A nanobody interface with a bacterial DUF6883 protein

The target is a bacterial DUF6883 domain-containing protein, possibly a single domain of it. Its site spans helices, strands and loops, mixing lysines and arginines with aromatic and small nonpolar side chains. All structures and outcomes described here are computed predictions, not laboratory measurements.

Target sequence: MKLPHADRLEIPKAKVVEYLLSSTHRAGRGKAGFFSAFGFQVSSWEALADALRQQARDNAVTLSEDTPFGTRYVIEGPLAASNGRQLQVRTVWFIDEGGQVPRFVTAYPLKRRMP

Starting nanobody sequence: EVQLVESGGGLVQPGGSLRLSCAASGRTSSIIETGWFRQAPGQEREFVALITDDGSYTDYSDSAKGRFTISRDNAKNTVYLQMNSLKPEDTGVYFCAARGRDSVDYDYWGQGTQVTVSS

Co-folded model of the target and the binder:
Amino acid sequence: MKLPHADRLEIPKAKVVEYLLSSTHRAGRGKAGFFSAFGFQVSSWEALADALRQQARDNAVTLSEDTPFGTRYVIEGPLAASNGRQLQVRTVWFIDEGGQVPRFVTAYPLKRRMP
Amino acid sequence: EVQLVESGGGLVQPGGSLRLSCAASGRTSSIIETGWFRQAPGQEREFVALITDDGSYTDYSDSAKGRFTISRDNAKNTVYLQMNSLKPEDTGVYFCAARGRDSVDYDYWGQGTQVTVSS
Repeated sequence: MKLPHADRLEIPKAKVVEYLLSSTHRAGRGKAGFFSAFGFQVSSWEALADALRQQARDNAVTLSEDTPFGTRYVIEGPLAASNGRQLQVRTVWFIDEGGQVPRFVTAYPLKRRMP
Repeated sequence: EVQLVESGGGLVQPGGSLRLSCAASGRTSSIIETGWFRQAPGQEREFVALITDDGSYTDYSDSAKGRFTISRDNAKNTVYLQMNSLKPEDTGVYFCAARGRDSVDYDYWGQGTQVTVSS
């Protein structure tokens, strides 16, 4: 199953610039180190935003969970970096109750589960 | 809207262990990330560990890695920090904090629990 309304993904700039790519965020630096190691930079934050949208469109929903306020969707799969490299990431999206726009919640690296 | 209550702090000898608990109440379904921070006297509050709401991602500070383990029990809306091999440098007030799905930073904070590692 694919994310509903995946043509309308909404990603707030602040989540990309001030958390995912922020070297100064007190809890987000690990994620920022991960994304920056694959060439994503604050100055071109749109590249990461576009990669997150594409990851969500190209991969099946791994988990969906209803809440009193809407539905949470988890998508696991590769995120394309520059130069053709791919990162395994989990992205989380939320569609408000009665809404039709998946809003970006967060993203983080997938840890390998293989030996 | 979200309330966080820490417990489990105390006095322990070097090399000892403690388990901290962070119980969440209120509108907890909006929480996407819970973390532990600590503050030693005269120091700024520092990151210790975080866990996502589904438990699938954790991260630790360099000083915590290998000694501390963050975990969660969703049925109880509680996040734990197991602290092993404690050192005097781990002394401080430990705060639980939570980040909501619409937030960039941690919006909800507990009042803290004291951990003292001393012989």

Numbering is sequential along each chain. Each trial mutates the template, the best nanobody so far, and is compared with it.

The first trial puts asparagine in place of Asp53 in CDR2 and glycine in place of Asp105 in CDR3, which form salt bridges with target Arg72 and Arg26, respectively. The ranking holds level. The pose shifts, Asn53 has no stable partner and Gly105 grazes target Tyr19, suggesting that these bridges are dispensable here.

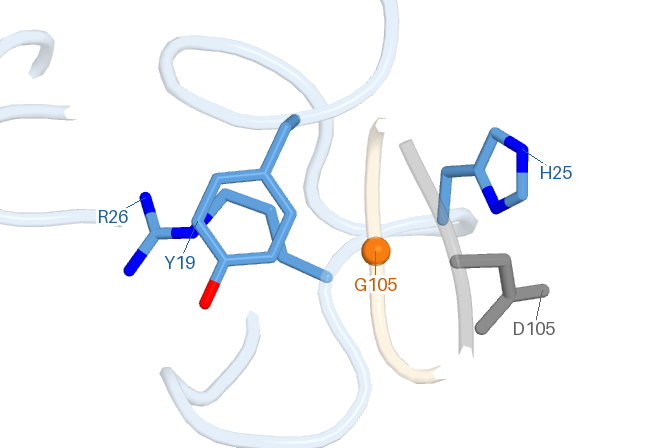
Glycine (orange) in place of Asp105 (gray), with target Tyr19, His25 and Arg26 (blue). Dashes in these pictures mark polar contacts in a single prediction; the description keeps to bonds found in a majority of the models.

Next comes tyrosine in place of Glu33, a CDR1 residue that hydrogen-bonds to target Tyr19 and pairs with target Lys31. The modelled interface deteriorates sharply. No reliable pose emerges, perhaps because a bulky, neutral ring cannot balance the lysine's charge.

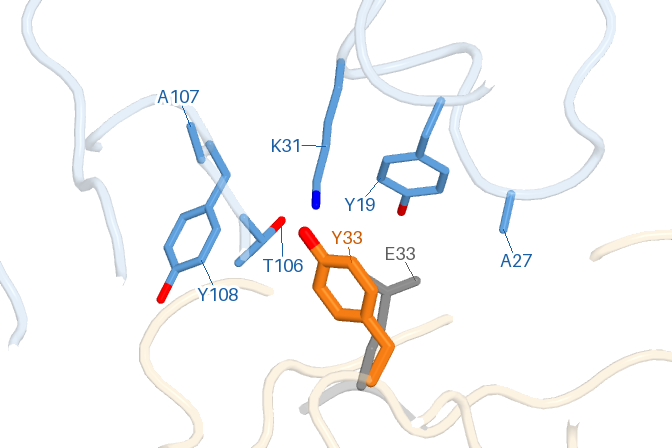
Tyrosine in place of Glu33, overlaid on the template's pose, with target Tyr19 and Lys31.

Histidine in place of Tyr106 alters a CDR3 ring resting on target Ala27. The variant ranks about the same. Histidine only brushes that alanine, so the original contact probably contributes little.

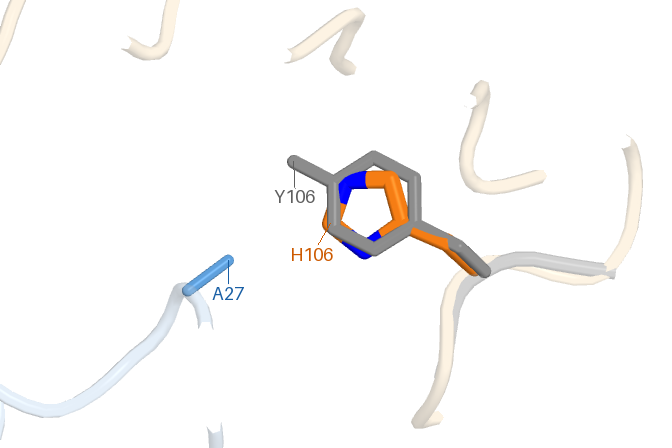
Histidine in place of Tyr106, with target Ala27.

The fourth trial combines phenylalanine in place of Ser29 and valine in place of Ile32, both in CDR1, with valine in place of Thr52 in CDR2. Ser29 skims target Pro68 and Phe69, Ile32 meets target Val105 and Thr106, and Thr52 lies against target Tyr108. The modelled interaction is essentially unchanged. Phe29 settles on Phe69, and the valines keep Val105 and Tyr108, but target Thr106 loses both that packing and a hydrogen bond from binder Arg99. Gains and losses may cancel.

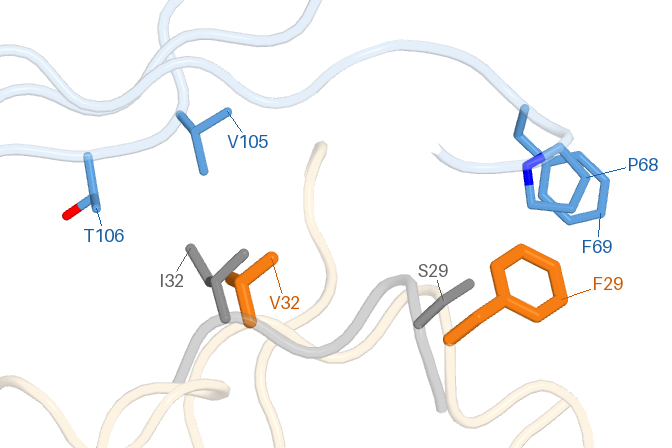
Valine in place of Ile32 and phenylalanine in place of Ser29, with target Phe69, Val105 and Thr106.

Glycine in place of Tyr57 removes a CDR2 side chain lying against target Lys31, Tyr108 and Pro109. A large predicted loss follows. The nanobody cannot be placed with confidence, suggesting that the ring helps seat it.

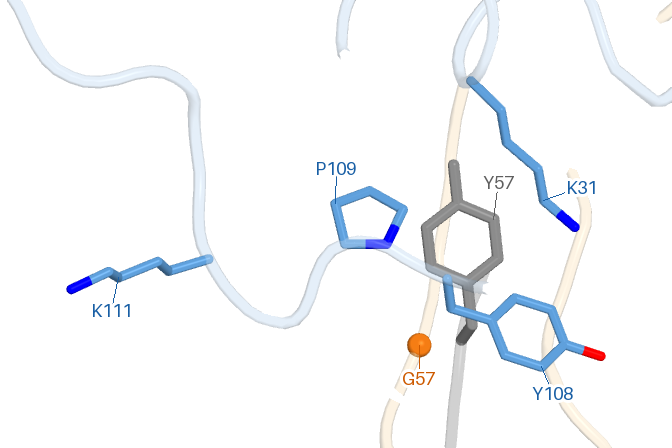
Glycine in place of Tyr57, with target Lys31, Tyr108 and Pro109.

Isoleucine in place of Thr28 changes a CDR1 residue with no lasting target contact. The ranking hardly moves. Isoleucine finds no partner either, which likely explains the indifference.

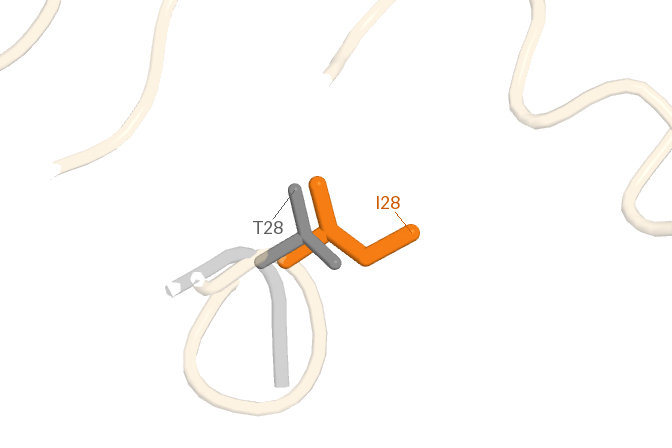
Isoleucine in place of Thr28, with no target residue nearby.

The seventh trial puts tyrosine in place of Arg101 and glutamine in place of Asp102, both in CDR3. Arg101 makes a backbone hydrogen bond with target Lys15 and lies across target Phe94 and Val105, near target Arg103, with which Asp102 pairs. The variant ranks worse. Its pose is uncertain, and either altered packing or lost charge pairing could be responsible.

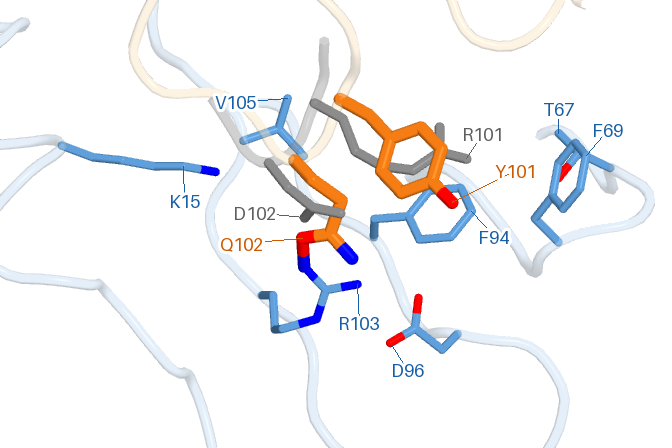
Tyrosine in place of Arg101 and glutamine in place of Asp102, with target Phe94, Arg103 and Val105.

Aspartate in place of Tyr57 revisits the contact with target Lys31, Tyr108 and Pro109. It scores far below the template. No dependable pose is found; a short carboxylate apparently cannot replace the ring's broad surface, even near a lysine.

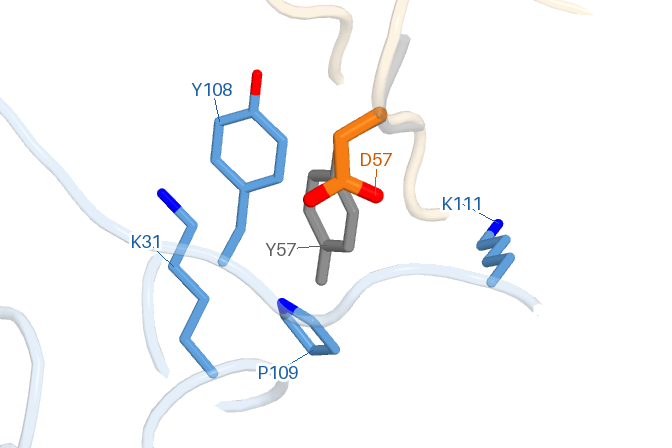
Aspartate in place of Tyr57, overlaid on the template's pose, with target Lys31, Tyr108 and Pro109.

The ninth trial pairs valine in place of Ile32, which touches target Val105 and Thr106, with glycine in place of Ser56, a CDR2 residue hydrogen-bonded to target Arg90 and Tyr108. The modelled interface improves, and both mutations enter the template. Val32 keeps only Val105, Gly56 scarcely reaches the serine's partners, and binder Arg99 loses its bond to Thr106. Binder Arg45 gains a backbone hydrogen bond with target Arg26. Glycine may relax the loop, but the contacts do not readily explain the gain, and neither mutation is isolated.

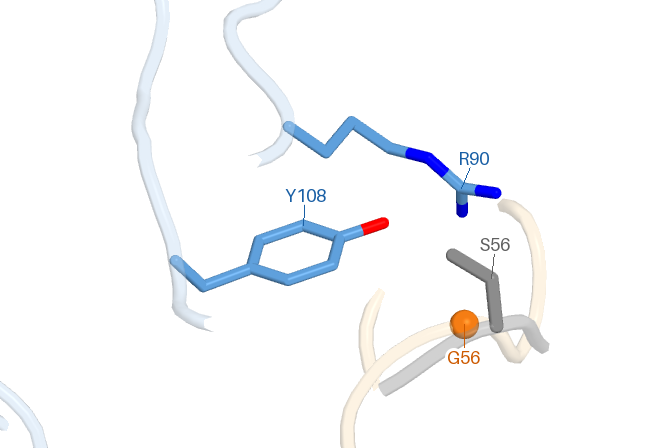
Glycine in place of Ser56, with target Arg90 and Tyr108.

Isoleucine in place of Arg99 changes a CDR3 residue that leans on target Tyr19 close to target Lys31. The result is a predicted gain, and the mutation is carried forward. Ile99 only grazes target Tyr19 and His25, so relief of repulsion from the lysine is a plausible cause. Among other shifts, binder Val32, Ser103 and Trp109 gain contacts with target Thr106, Lys15 and Arg26, respectively.

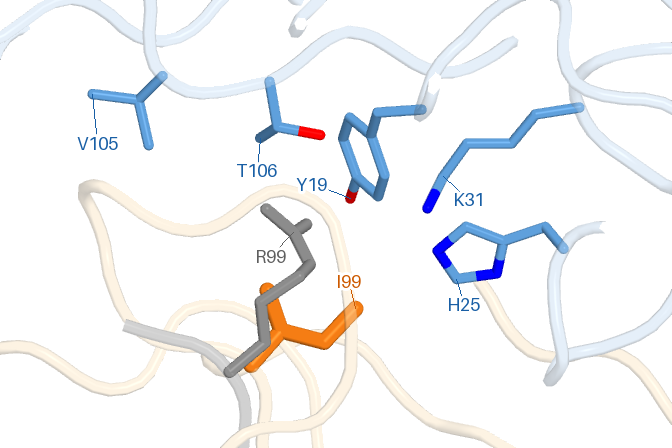
Isoleucine in place of Arg99, with target Tyr19, His25 and Lys31.

Alanine in place of Ser103 affects a CDR3 residue with a backbone hydrogen bond to target Lys15. It scores about level with the template and is not retained. The bond persists, presumably because it needs no serine hydroxyl.

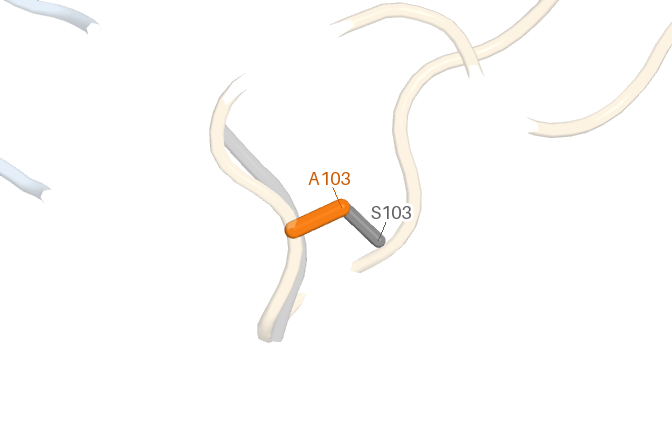
Alanine in place of Ser103, with no target residue close enough to draw.

The twelfth trial puts alanine in place of Asp105, which now only skims target His25 and Arg26. The modelled interaction gets weaker. Alanine brushes His25, while framework residues Phe47 and Trp109 lose their packing against target Ala27 and Arg26. Since glycine was tolerated here in the first trial, the aspartate's value may depend on its surroundings.

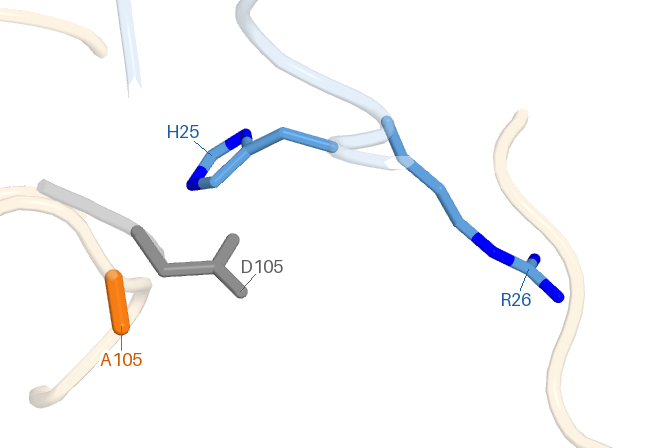
Alanine in place of Asp105, with target His25 and Arg26.

Glutamine in place of Glu33, the partner of target Tyr19 and Lys31, comes with isoleucine in place of Val104. This CDR3 valine nestles against target Ala14, Lys15 and Tyr19 and makes a backbone hydrogen bond with target His25. The pair ranks far worse. Gln33 hydrogen-bonds to both old partners and the target Ala27 backbone but forms no salt bridge, while Ile104 trades Ala14 for target Glu18. Lost charge, added bulk or both may be responsible.

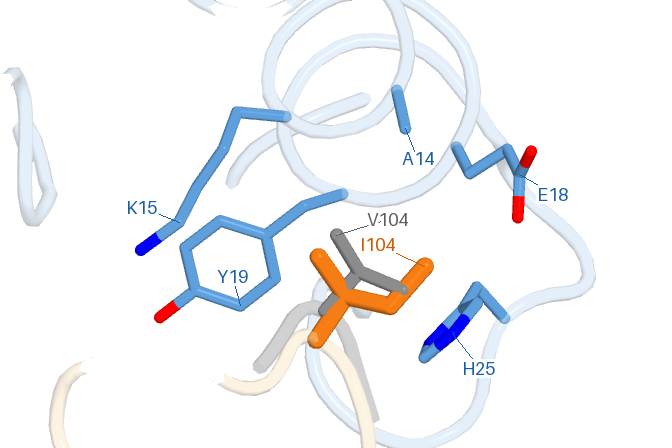
Isoleucine in place of Val104, with target Ala14, Lys15, Glu18 and Tyr19.

The next trial puts glutamate in place of Asp102, paired with target Arg103, and leucine in place of Asp105, lightly touching target His25 and Arg26. The predicted loss is large. Glu102 loses the bridge and lies near target Asp96, where it may be repelled, while Leu105 merely skims target Glu18 and His25. Their contributions cannot be separated.

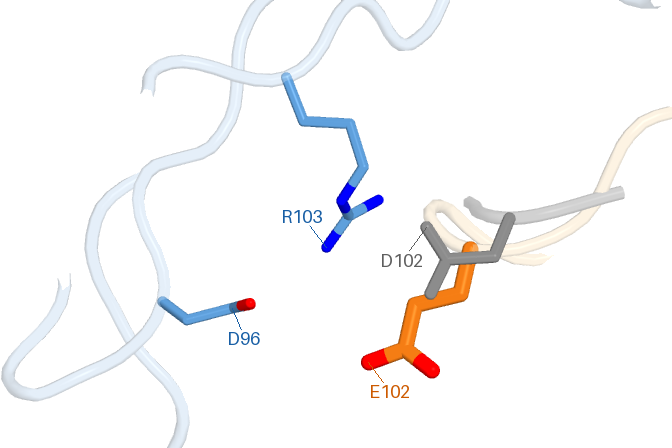
Glutamate in place of Asp102, with target Asp96 and Arg103.

The fifteenth trial combines isoleucine in place of Tyr57, alanine in place of Asp59 and leucine in place of Val104. Asp59, in CDR2, brushes target Gly30, while the other two occupy their patches around target Tyr108 and Ala14. The modelled interface deteriorates greatly. No trustworthy pose results, possibly because two packing surfaces are reshaped at once.

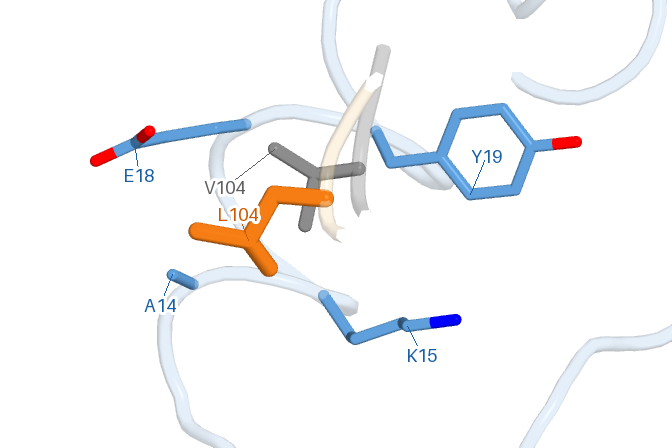
Leucine in place of Val104, with target Ala14, Lys15, Glu18 and Tyr19.

The sixteenth trial brings glutamine in place of Leu50 and asparagine in place of Asp59 in CDR2, with tyrosine in place of Gly100 in CDR3. Leu50 rests on target Ala27, while Asp59 and Gly100 graze target Gly30 and Lys15, respectively. The variant scores above the template and replaces it. Asn59 hydrogen-bonds to the Ala27 backbone, Gln50 lightly touches target Ala27 and Lys31, and Tyr100 has no consistent partner. Binder Asp105 bonds to target His25, and binder Tyr106 moves to target Arg26. The new hydrogen bonds may help, though no single mutation can be credited.

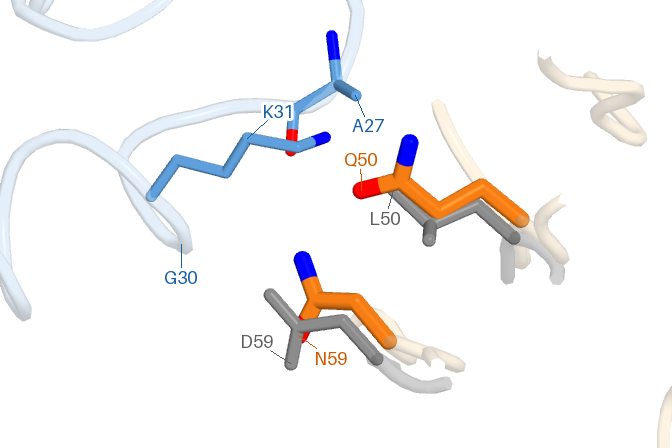
Glutamine in place of Leu50 and asparagine in place of Asp59, with target Ala27, Gly30 and Lys31.

Phenylalanine in place of Tyr57, on target Lys31, Tyr108 and Pro109, accompanies tyrosine in place of Ile99, which skims target Tyr19 and His25. The modelled interaction gets much weaker. Yet Phe57 keeps its partners and adds target Gly30, while Tyr99 bonds to target Lys15 and meets target Tyr19 and Ala27. Binder Glu33, Phe47 and Val104 each lose some packing, so crowding by Tyr99 is possible, although the missing hydroxyl at position 57 may also matter.

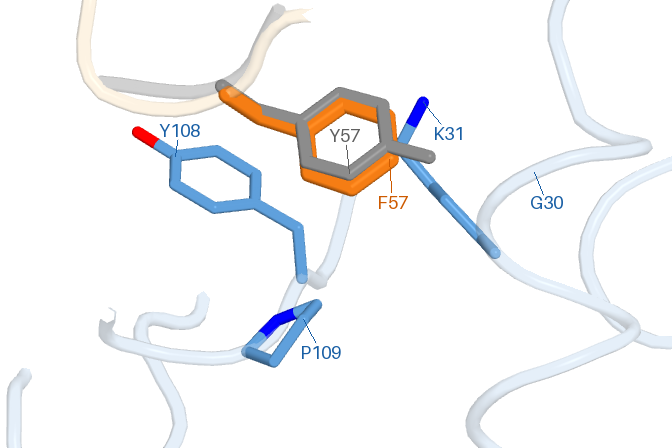
Phenylalanine in place of Tyr57, with target Gly30, Lys31, Tyr108 and Pro109.

The eighteenth trial puts asparagine in place of Asp53, serine in place of Tyr57 and alanine in place of Val104, whose respective partners include target Arg72, Pro109 and Tyr19. It ranks far worse. Asn53 forms no salt bridge, Ser57 keeps only target Tyr108, and Ala104 loses target Lys15 and Tyr19. Reduced packing is the likelier cause, since Asn53 was tolerated in the first trial.

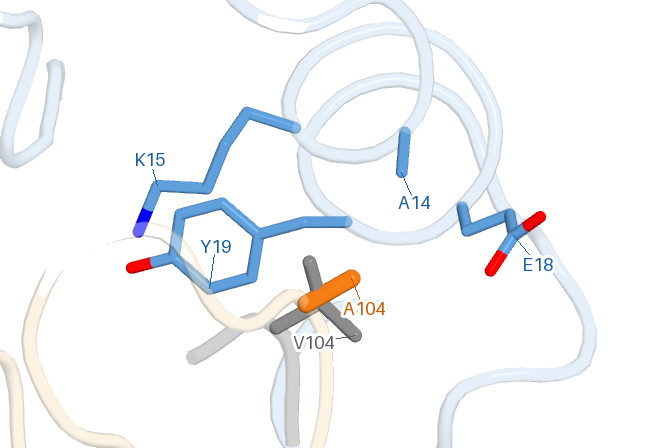
Alanine in place of Val104, with target Ala14, Lys15, Glu18 and Tyr19.

The best design is therefore that of the sixteenth trial, carrying Val32, Gln50, Gly56, Asn59, Ile99 and Tyr100. It ranks far better than the start, and its interface is predicted with confidence.

Final sequence: EVQLVESGGGLVQPGGSLRLSCAASGRTSSIVETGWFRQAPGQEREFVAQITDDGGYTNYSDSAKGRFTISRDNAKNTVYLQMNSLKPEDTGVYFCAAIYRDSVDYDYWGQGTQVTVSS

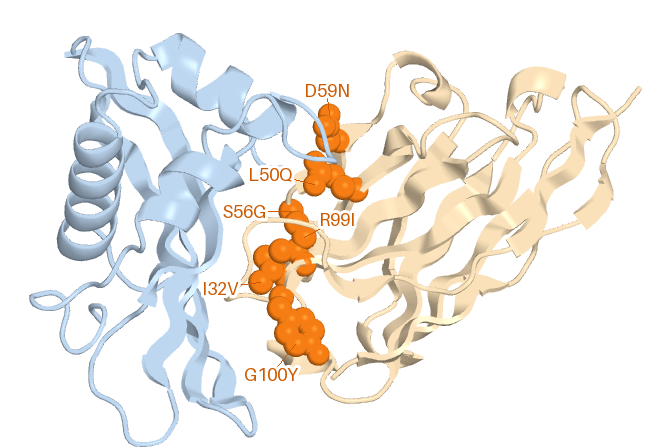
The final complex, with the target pale blue, the binder pale orange and mutated side chains as orange spheres.

The predictions favor a binder that meets this basic site with acids: glutamate at 33 for target Lys31 and, less certainly, aspartates at 102 and 105 for target Arg103 and the His25–Arg26 loop. They favor tyrosine at 57 against target Tyr108 and Pro109, and uncharged isoleucine at 99. Evidence from combined mutations also supports valine at 104 against the target's helical residues, arginine at 101 across target Phe94 and Val105, Val32 with Gly56, and Gln50 with Asn59 and Tyr100. The changes to avoid are removing the ring at 57, neutralizing 33, returning positive charge to 99 and, probably, resizing 104.